# Fitting an antibody to a Knr4/Smi1-like protein

How can one binder satisfy a surface where oily side chains lie among charges of both signs? Covering the oily groups is generally favorable, but burying a charge without a partner is costly. That is the problem posed by this site on a Knr4/Smi1-like domain-containing protein from Cardiobacterium. All structures and binding outcomes here are computed predictions, and none comes from an assay.

Target, possibly one domain of the protein: MNLDTYDLPDSYRAYMATRDPAVDAYYTFRERKRPLKDTRTYCLWSLRTIEEKQPVIRTPYYQDYWAQRQQAKHLRNKTAFAFGHATDGDGILFFHPENHGIWEIAPNDSARLLAATFADFFERAVFDREVDLRNFF

Starting antibody Fv: VH: QVQLVQSGAEVKKPGASVKVSCKASGYPDADLSLHWVRQAPGQGLEWMGEIKRIDGTTNYNEKFNTRVTMTRDTSTSTVYMELSSLRSEDTAVYYCVLVHKLLPGGYGYYWGQGTTVTVSS VL: DIQLTQSPSFLSASVGDRVTITCSASTSVYNLEWYQQKPGKAPKLLIYTVSYLQSGVPSRFSGSGSGTEFTLTISSLQPEDFATYYCHQYSNSPLTFGQGTKLEIK

Folding the sequences together gives this model.
Amino acid sequence: MNLDTYDLPDSYRAYMATRDPAVDAYYTFRERKRPLKDTRTYCLWSLRTIEEKQPVIRTPYYQDYWAQRQQAKHLRNKTAFAFGHATDGDGILFFHPENHGIWEIAPNDSARLLAATFADFFERAVFDREVDLRNFF
Amino acid sequence: QVQLVQSGAEVKKPGASVKVSCKASGYPDADLSLHWVRQAPGQGLEWMGEIKRIDGTTNYNEKFNTRVTMTRDTSTSTVYMELSSLRSEDTAVYYCVLVHKLLPGGYGYYWGQGTTVTVSS
Amino acid sequence: DIQLTQSPSFLSASVGDRVTITCSASTSVYNLEWYQQKPGKAPKLLIYTVSYLQSGVPSRFSGSGSGTEFTLTISSLQPEDFATYYCHQYSNSPLTFGQGTKLEIK
Repeated sequence: MNLDTYDLPDSYRAYMATRDPAVDAYYTFRERKRPLKDTRTYCLWSLRTIEEKQPVIRTPYYQDYWAQRQQAKHLRNKTAFAFGHATDGDGILFFHPENHGIWEIAPNDSARLLAATFADFFERAVFDREVDLRNFF
Repeated sequence: QVQLVQSGAEVKKPGASVKVSCKASGYPDADLSLHWVRQAPGQGLEWMGEIKRIDGTTNYNEKFNTRVTMTRDTSTSTVYMELSSLRSEDTAVYYCVLVHKLLPGGYGYYWGQGTTVTVSS
Repeated sequence: DIQLTQSPSFLSASVGDRVTITCSASTSVYNLEWYQQKPGKAPKLLIYTVSYLQSGVPSRFSGSGSGTEFTLTISSLQPEDFATYYCHQYSNSPLTFGQGTKLEIK
């Protein structure tokens, strides 16, 4: 997969340029309005994971899934880009196609904005661990 | 291409323990958990618990919480399920199931071949 | 725990028949799956997320439903479809299965 064919923030491209394409990275993200013990850990996908999961987003299931959320309507088109997921629950991280805002969308939750930019998201994220996709456990 | 190979059949007496292994091979997805599901003869499927790839954390069905232990050996890509204080009703086929989360509501599944555990006097 | 109750528990049908199996959940679920199992074999996933066919599953299988009520339909029963069918939820721990529906040839 060539990331240059997508409209992506420069800070994300710089981040991805430092990453092993077969290694996923996990970050804990704290939201101000949630108890600290309920902080969420997100997987930021390696290039290998993006290649596997990005086509699934374009399936009819996800077209229907996102059509019902007003702020998520733009995320169902072919220019929307998924780059991670929540490790608990079913949330998927997307870049908003117009402004690159970081959105989390889940089947039974409303769509929500986590950060206005990838740089802001990444500054607030705390590294947790890596998973090498070449190994199972 | 992913394959799960389980250890062989076991015959145990009541009160003993059994430890079943599940070795994974192939190219894994990043977001994995390995689950154990059992099936007694002529009965339905029963979920026992899971162990996550990322950090080895476990989540057990409360029915088994005091008797089941799931562990991993990262060097051999093997997960173990140990069930203690065996009773005759623990006689079942035990399956390991590799579950990878694709996207909301989407899952990939790979089942091991099953391990028969017989508990009899 | 989320209880899944299948109906019927046993069904006798002929090749070519349309068959419907229902699954009722004690509370709302959204990750509802259907498995097929033949004697001596591991279960095989047919349908995930209520209505999406797993790769390699024939189009005569379909799933529908929402909330607490779900159905599996086989539009024209084939000889290889005689098996036991399970619904399964992965919305909440513990993961649970329906008690099964045994489908036999008449």

Binder residues carry HC (heavy chain) or LC (light chain), and all others are the target's. Numbering is sequential along each chain, not by an antibody scheme. Each variant is built on and compared with the current lead, initially the starting design.

## 1. HC L32W + HC L103F

HC L32 grazes F136, while HC L103 nestles among W45, V56, I57, Y62 and I92. What happens when both become aromatic?

Prediction: Affinity falls, and the variant is dropped. The model cannot place it reliably. Either ring may be too bulky for its surroundings.

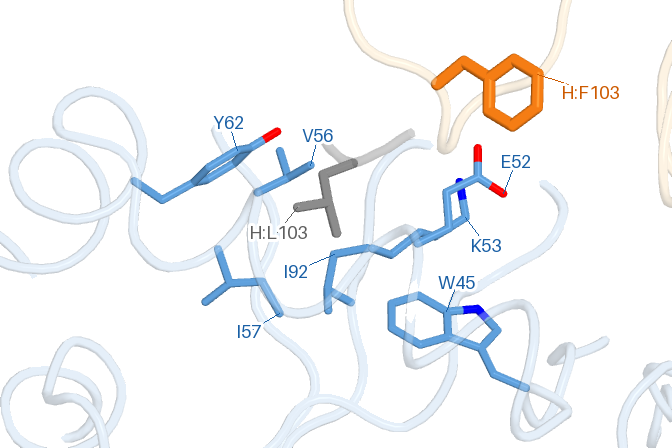
HC L103F near W45, V56, I57, Y62 and I92, laid onto the earlier pose, with the old side chain gray, the new one orange and target residues blue. The close-ups each come from a single predicted structure, whose polar contacts are dashed; the discussion ignores those that don't recur across predictions.

## 2. HC Y27R + HC L32I

HC Y27 lies against R48 and hydrogen-bonds to it, and HC L32 skims F136. How do arginine and isoleucine compare?

Prediction: The variant comes out ahead and becomes the current lead. HC R27 rests against R48 despite their like charges, and HC I32 contacts F136 and F137. Better coverage of these rings may help, though neither change is tested alone.

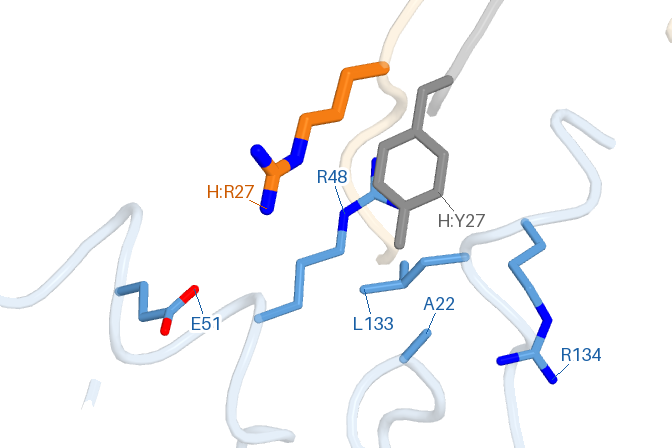
HC Y27R with R48, E51, L133 and R134.

## 3. HC L34T

HC L34, in CDR-H1, touches F137. What does a smaller, polar side chain do here?

Prediction: Affinity falls sharply, with no dependable binding position, so leucine stays. Threonine probably leaves the ring poorly enclosed, or disturbs the antibody's own packing.

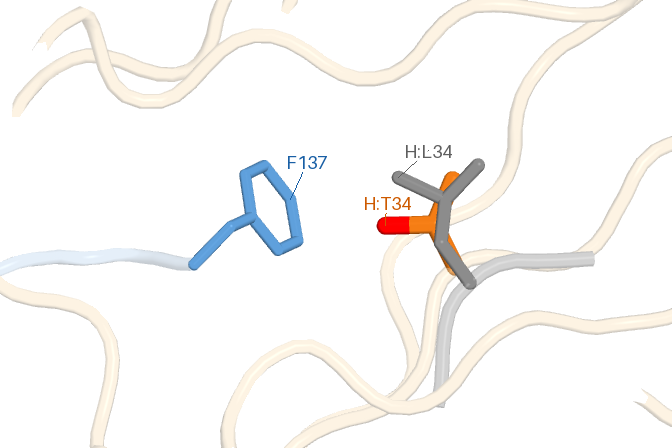
HC L34T beside F137, laid onto the earlier pose.

## 4. HC D29S

HC D29 forms a salt bridge with K53 but sits near the negative E52. What follows from removing its charge?

Prediction: Affinity rises, and serine is carried forward. It only brushes E52 and L133, but neighboring HC A30 gains contact with T49 and a backbone hydrogen bond to E52. Relieving the repulsion seems worth more than the salt bridge.

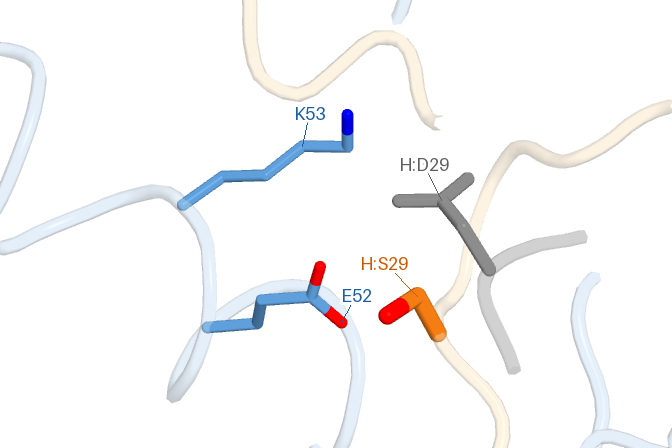
HC D29S with E52 and K53.

## 5. HC R27V

HC R27 lies alongside the equally positive R48. How does a short, neutral valine fare?

Prediction: It comes out far behind, so arginine remains. Valine scarcely reaches R48, and HC A30 loses its contacts with T49, E52 and L133. Arginine's reach may help seat the loop, outweighing any repulsion.

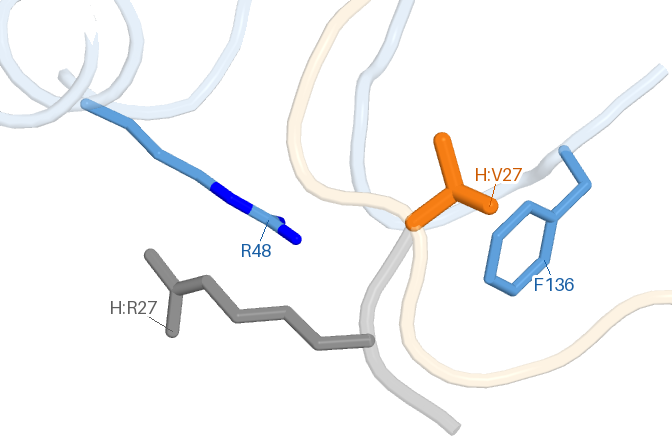
HC R27V with R48 and F136.

## 6. HC R53L + LC Y52L

HC R53 touches V131, L133 and F136 and hydrogen-bonds to the backbone of N135 and F136. LC Y52 leans on Y61. What if both become leucine?

Prediction: Affinity drops steeply, and the current lead stands. No trustworthy complex emerges. Leucine's side chain cannot hydrogen-bond to the target's C-terminal tail, a plausible cause, though the LC change may contribute.

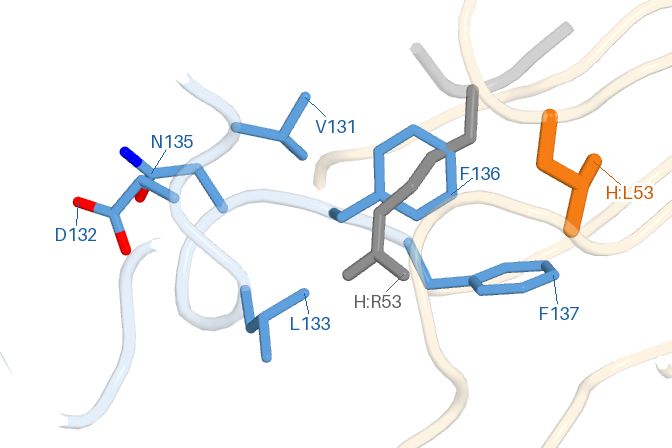
HC R53L with V131, L133, N135, F136 and F137.

## 7. HC P104L

HC P104, in CDR-H3, touches D90, I92 and P107, and its backbone hydrogen-bonds to Y62. How does leucine behave here?

Prediction: The variant comes out behind and is set aside. Leucine contacts Y61, Y62 and W66 instead, and the hydrogen bond disappears. The new contacts apparently do not repay those lost.

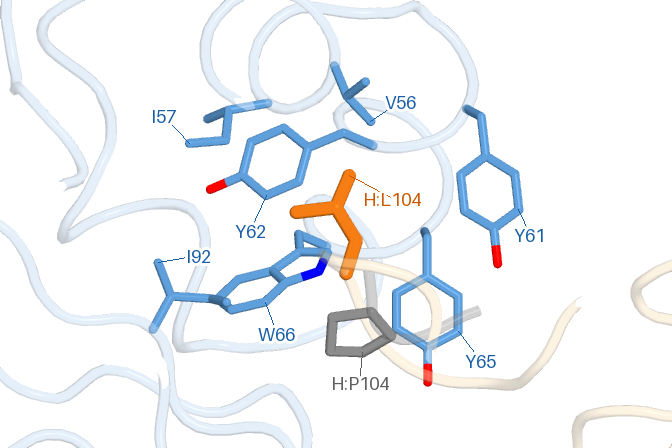
HC P104L with Y61, Y62, W66 and I92.

## 8. HC R53N + LC Y48W

HC R53 holds the tail's backbone, and framework residue LC Y48 touches Y61. What do a shorter polar group and a larger ring bring?

Prediction: Affinity falls, and neither is kept. HC N53 touches F137 and bonds to its backbone but gives up arginine's bonds to N135 and F136. LC W48 makes no lasting contact. Either loss could be responsible.

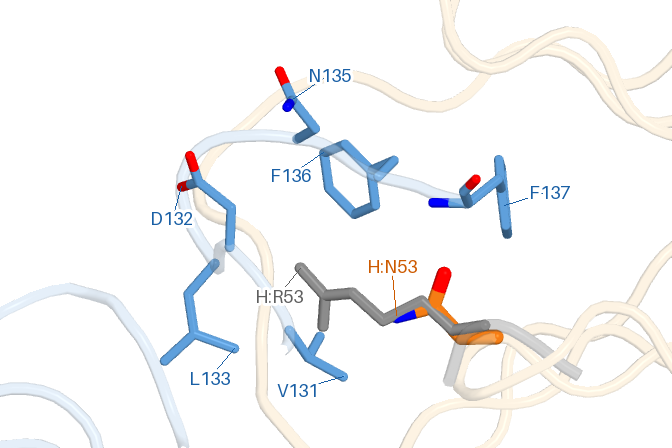
HC R53N with V131, N135, F136 and F137.

## 9. HC L103I + HC P104V

HC L103 fills the hydrophobic pocket lined by W45, V56, I57, Y62 and I92, while HC P104 meets D90, I92 and P107. What if both branch next to the backbone?

Prediction: The pair lands far behind the current lead, which stays. HC I103 keeps only K53 and V56, HC V104 only P107, and both backbone bonds to Y62 vanish. Shape, and not just oiliness, appears to matter.

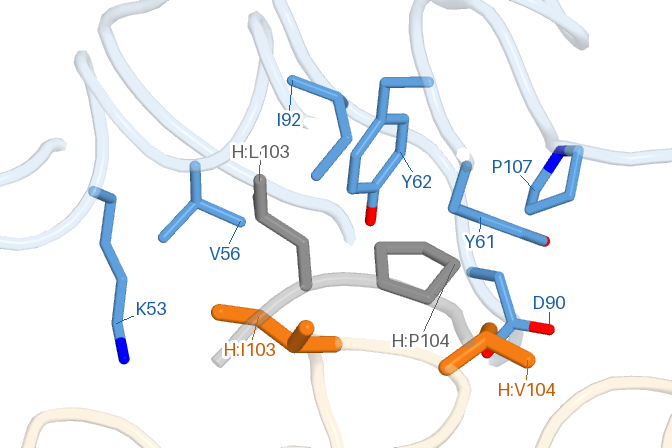
HC L103I + HC P104V with K53, V56, Y62, I92 and P107.

## 10. HC L102I + LC Y30V

HC L102 touches E52 and V56, with a backbone hydrogen bond to K53. LC Y30 grazes R69 and N108. What do isoleucine and valine do?

Prediction: Affinity rises, making this the current lead. HC I102 retains V56 and the K53 bond but leaves E52, and LC V30 has no persistent contact. Moving an oily group off a charge might help, but the contacts do not clearly explain the gain.

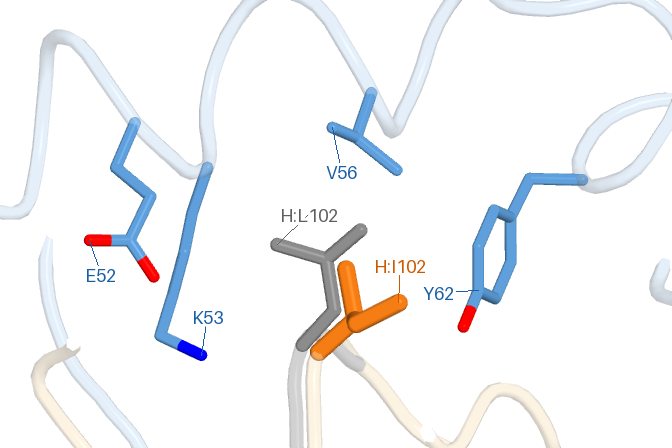
HC L102I with E52, K53, V56 and Y62.

## 11. HC D55T + HC L103N

HC D55 now only skims R129, and HC L103 occupies the pocket. How do two neutral, polar replacements fare?

Prediction: Affinity falls a long way, and both are discarded. HC T55 still skims R129, while HC N103 merely brushes K53, V56 and Y62. The likelier culprit is the amide, which poorly suits an oily pocket.

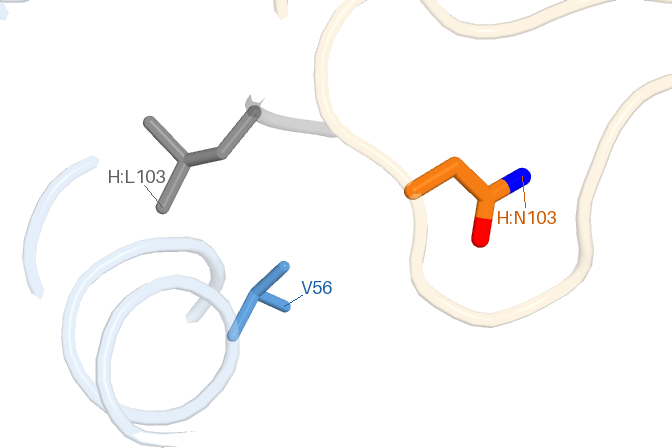
HC L103N near V56, with the old binder laid onto the new pose.

## 12. HC D31W + HC L34P

HC D31 hydrogen-bonds to H85, and HC L34 touches F137. What comes of tryptophan and proline?

Prediction: The variant finishes far behind and is dropped. HC W31 contacts W45, H85 and I92 without the hydrogen bond, and HC L103 loses I92. HC P34 still touches F137. Tryptophan may crowd the pocket, or proline may distort the backbone.

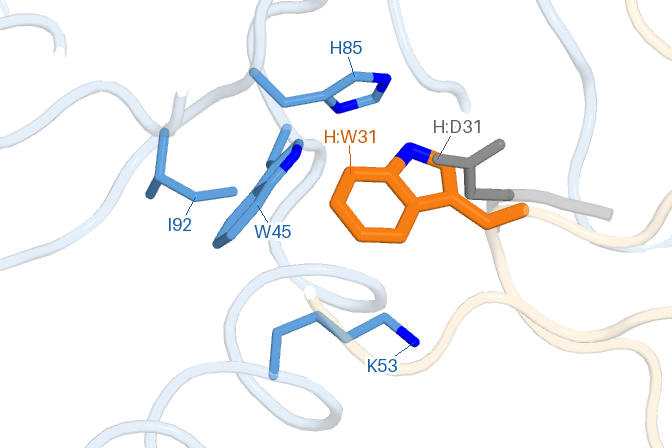
HC D31W with W45, K53, H85 and I92.

## 13. HC H100L + HC G106A

HC H100 hydrogen-bonds to E52, as the backbone of HC G106 does to Y62. What if both become more hydrophobic?

Prediction: Affinity declines, so the current lead holds. HC L100 hardly meets E52. HC A106 touches Y62, but both it and HC L103 lose their backbone bonds to that residue. The added oily surface seems a poor trade for these bonds.

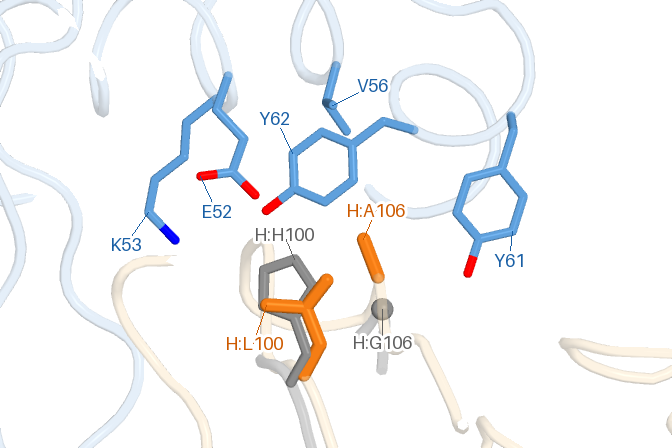
HC H100L + HC G106A with E52, K53, Y61 and Y62.

## 14. HC P28W + HC L98Y

HC P28 touches N135 and F136, and its backbone bonds to R48. HC L98 contacts F136 and F137. How do aromatic rings fare in their place?

Prediction: This variant trails by a wide margin and is not kept. Its placement is too uncertain to assign contacts. One or both rings may take up room that the target's phenylalanines need.

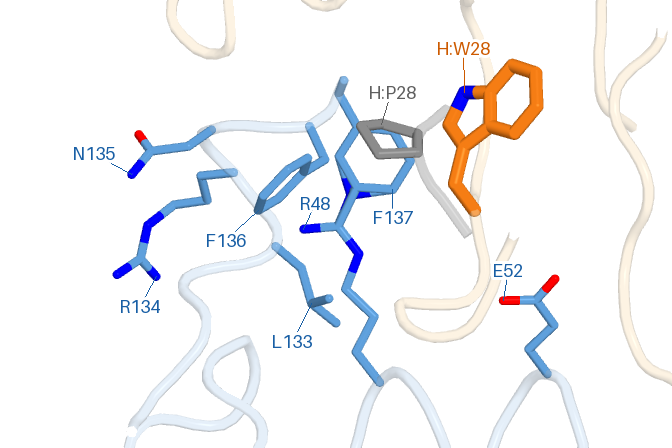
HC P28W with R48, N135, F136 and F137.

## 15. HC R27Y + HC I102Y

HC R27 lies against R48, while HC I102 touches V56 and bonds through its backbone to K53. What happens with tyrosine at both?

Prediction: Affinity falls sharply, leaving the current lead in place. HC Y27 touches R48 without its original hydrogen bond. HC Y102 keeps the K53 bond but loses V56, and HC H100 lets go of E52. Either tyrosine could be unseating its loop.

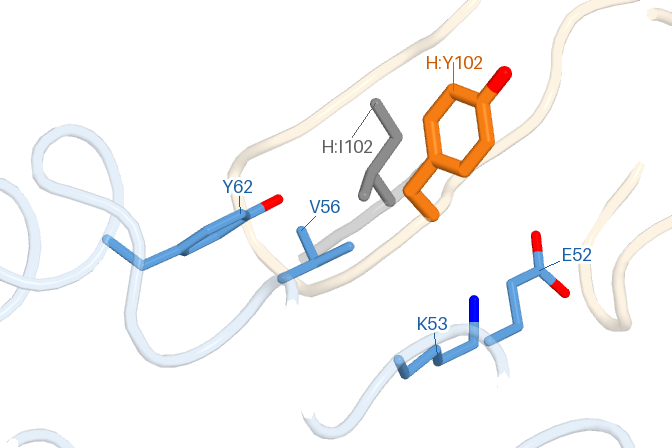
HC I102Y with E52, K53, V56 and Y62.

## 16. HC P104F

HC P104 contacts W66, D90, I92 and P107, with a backbone bond to Y62. What does phenylalanine do here?

Prediction: Affinity is about unchanged, and proline stays. Unlike leucine, phenylalanine preserves the Y62 bond and the D90 and P107 contacts. It also lies against Y62 and Y65, but losing I92 and the bond from HC G105 to Y61 may cancel that gain.

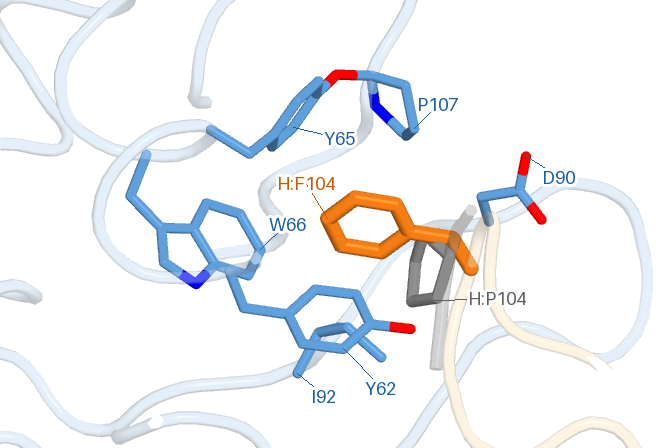
HC P104F with Y62, Y65, W66, D90 and P107.

## Which design leads overall?

Variant 10 does, carrying HC Y27R + HC D29S + HC L32I + HC L102I + LC Y30V. Its predicted affinity is far above the starting design's, with moderate confidence in the modelled interface.

Final design: VH: QVQLVQSGAEVKKPGASVKVSCKASGRPSADISLHWVRQAPGQGLEWMGEIKRIDGTTNYNEKFNTRVTMTRDTSTSTVYMELSSLRSEDTAVYYCVLVHKILPGGYGYYWGQGTTVTVSS VL: DIQLTQSPSFLSASVGDRVTITCSASTSVVNLEWYQQKPGKAPKLLIYTVSYLQSGVPSRFSGSGSGTEFTLTISSLQPEDFATYYCHQYSNSPLTFGQGTKLEIK

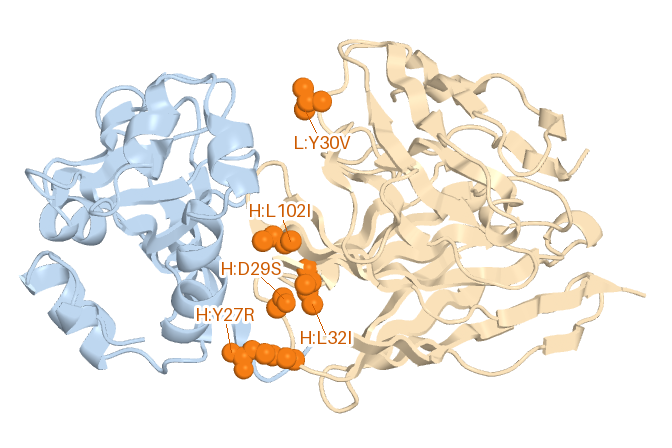
The final complex, with the target pale blue, the binder pale orange and side chains that differ from the start as orange spheres.

## What does this target want from a binder?

The predictions favor a close fit to two hydrophobic features. The tail's F136 and F137 are best enclosed by aliphatic side chains, with isoleucine at HC 32 and leucine at HC 34 and HC 98, while arginine at HC 53 holds the tail's backbone. The pocket around W45, V56, I57, Y62 and I92 appears to prefer leucine at HC 103, although every replacement came with a second change. Isoleucine suits HC 102, and proline or phenylalanine suits HC 104, preserving the backbone bond to Y62.

Around these features, the predictions favor arginine at HC 27, a neutral serine at HC 29, and retaining the hydrogen bonds from HC D31 to H85 and HC H100 to E52. LC tyrosines 48 and 52 flank Y61. They disfavor an acid at HC 29 beside E52, polar replacements at HC 34 or HC 103, shorter side chains at HC 27 or HC 53, and bulky rings crowded into the pocket or around the tail.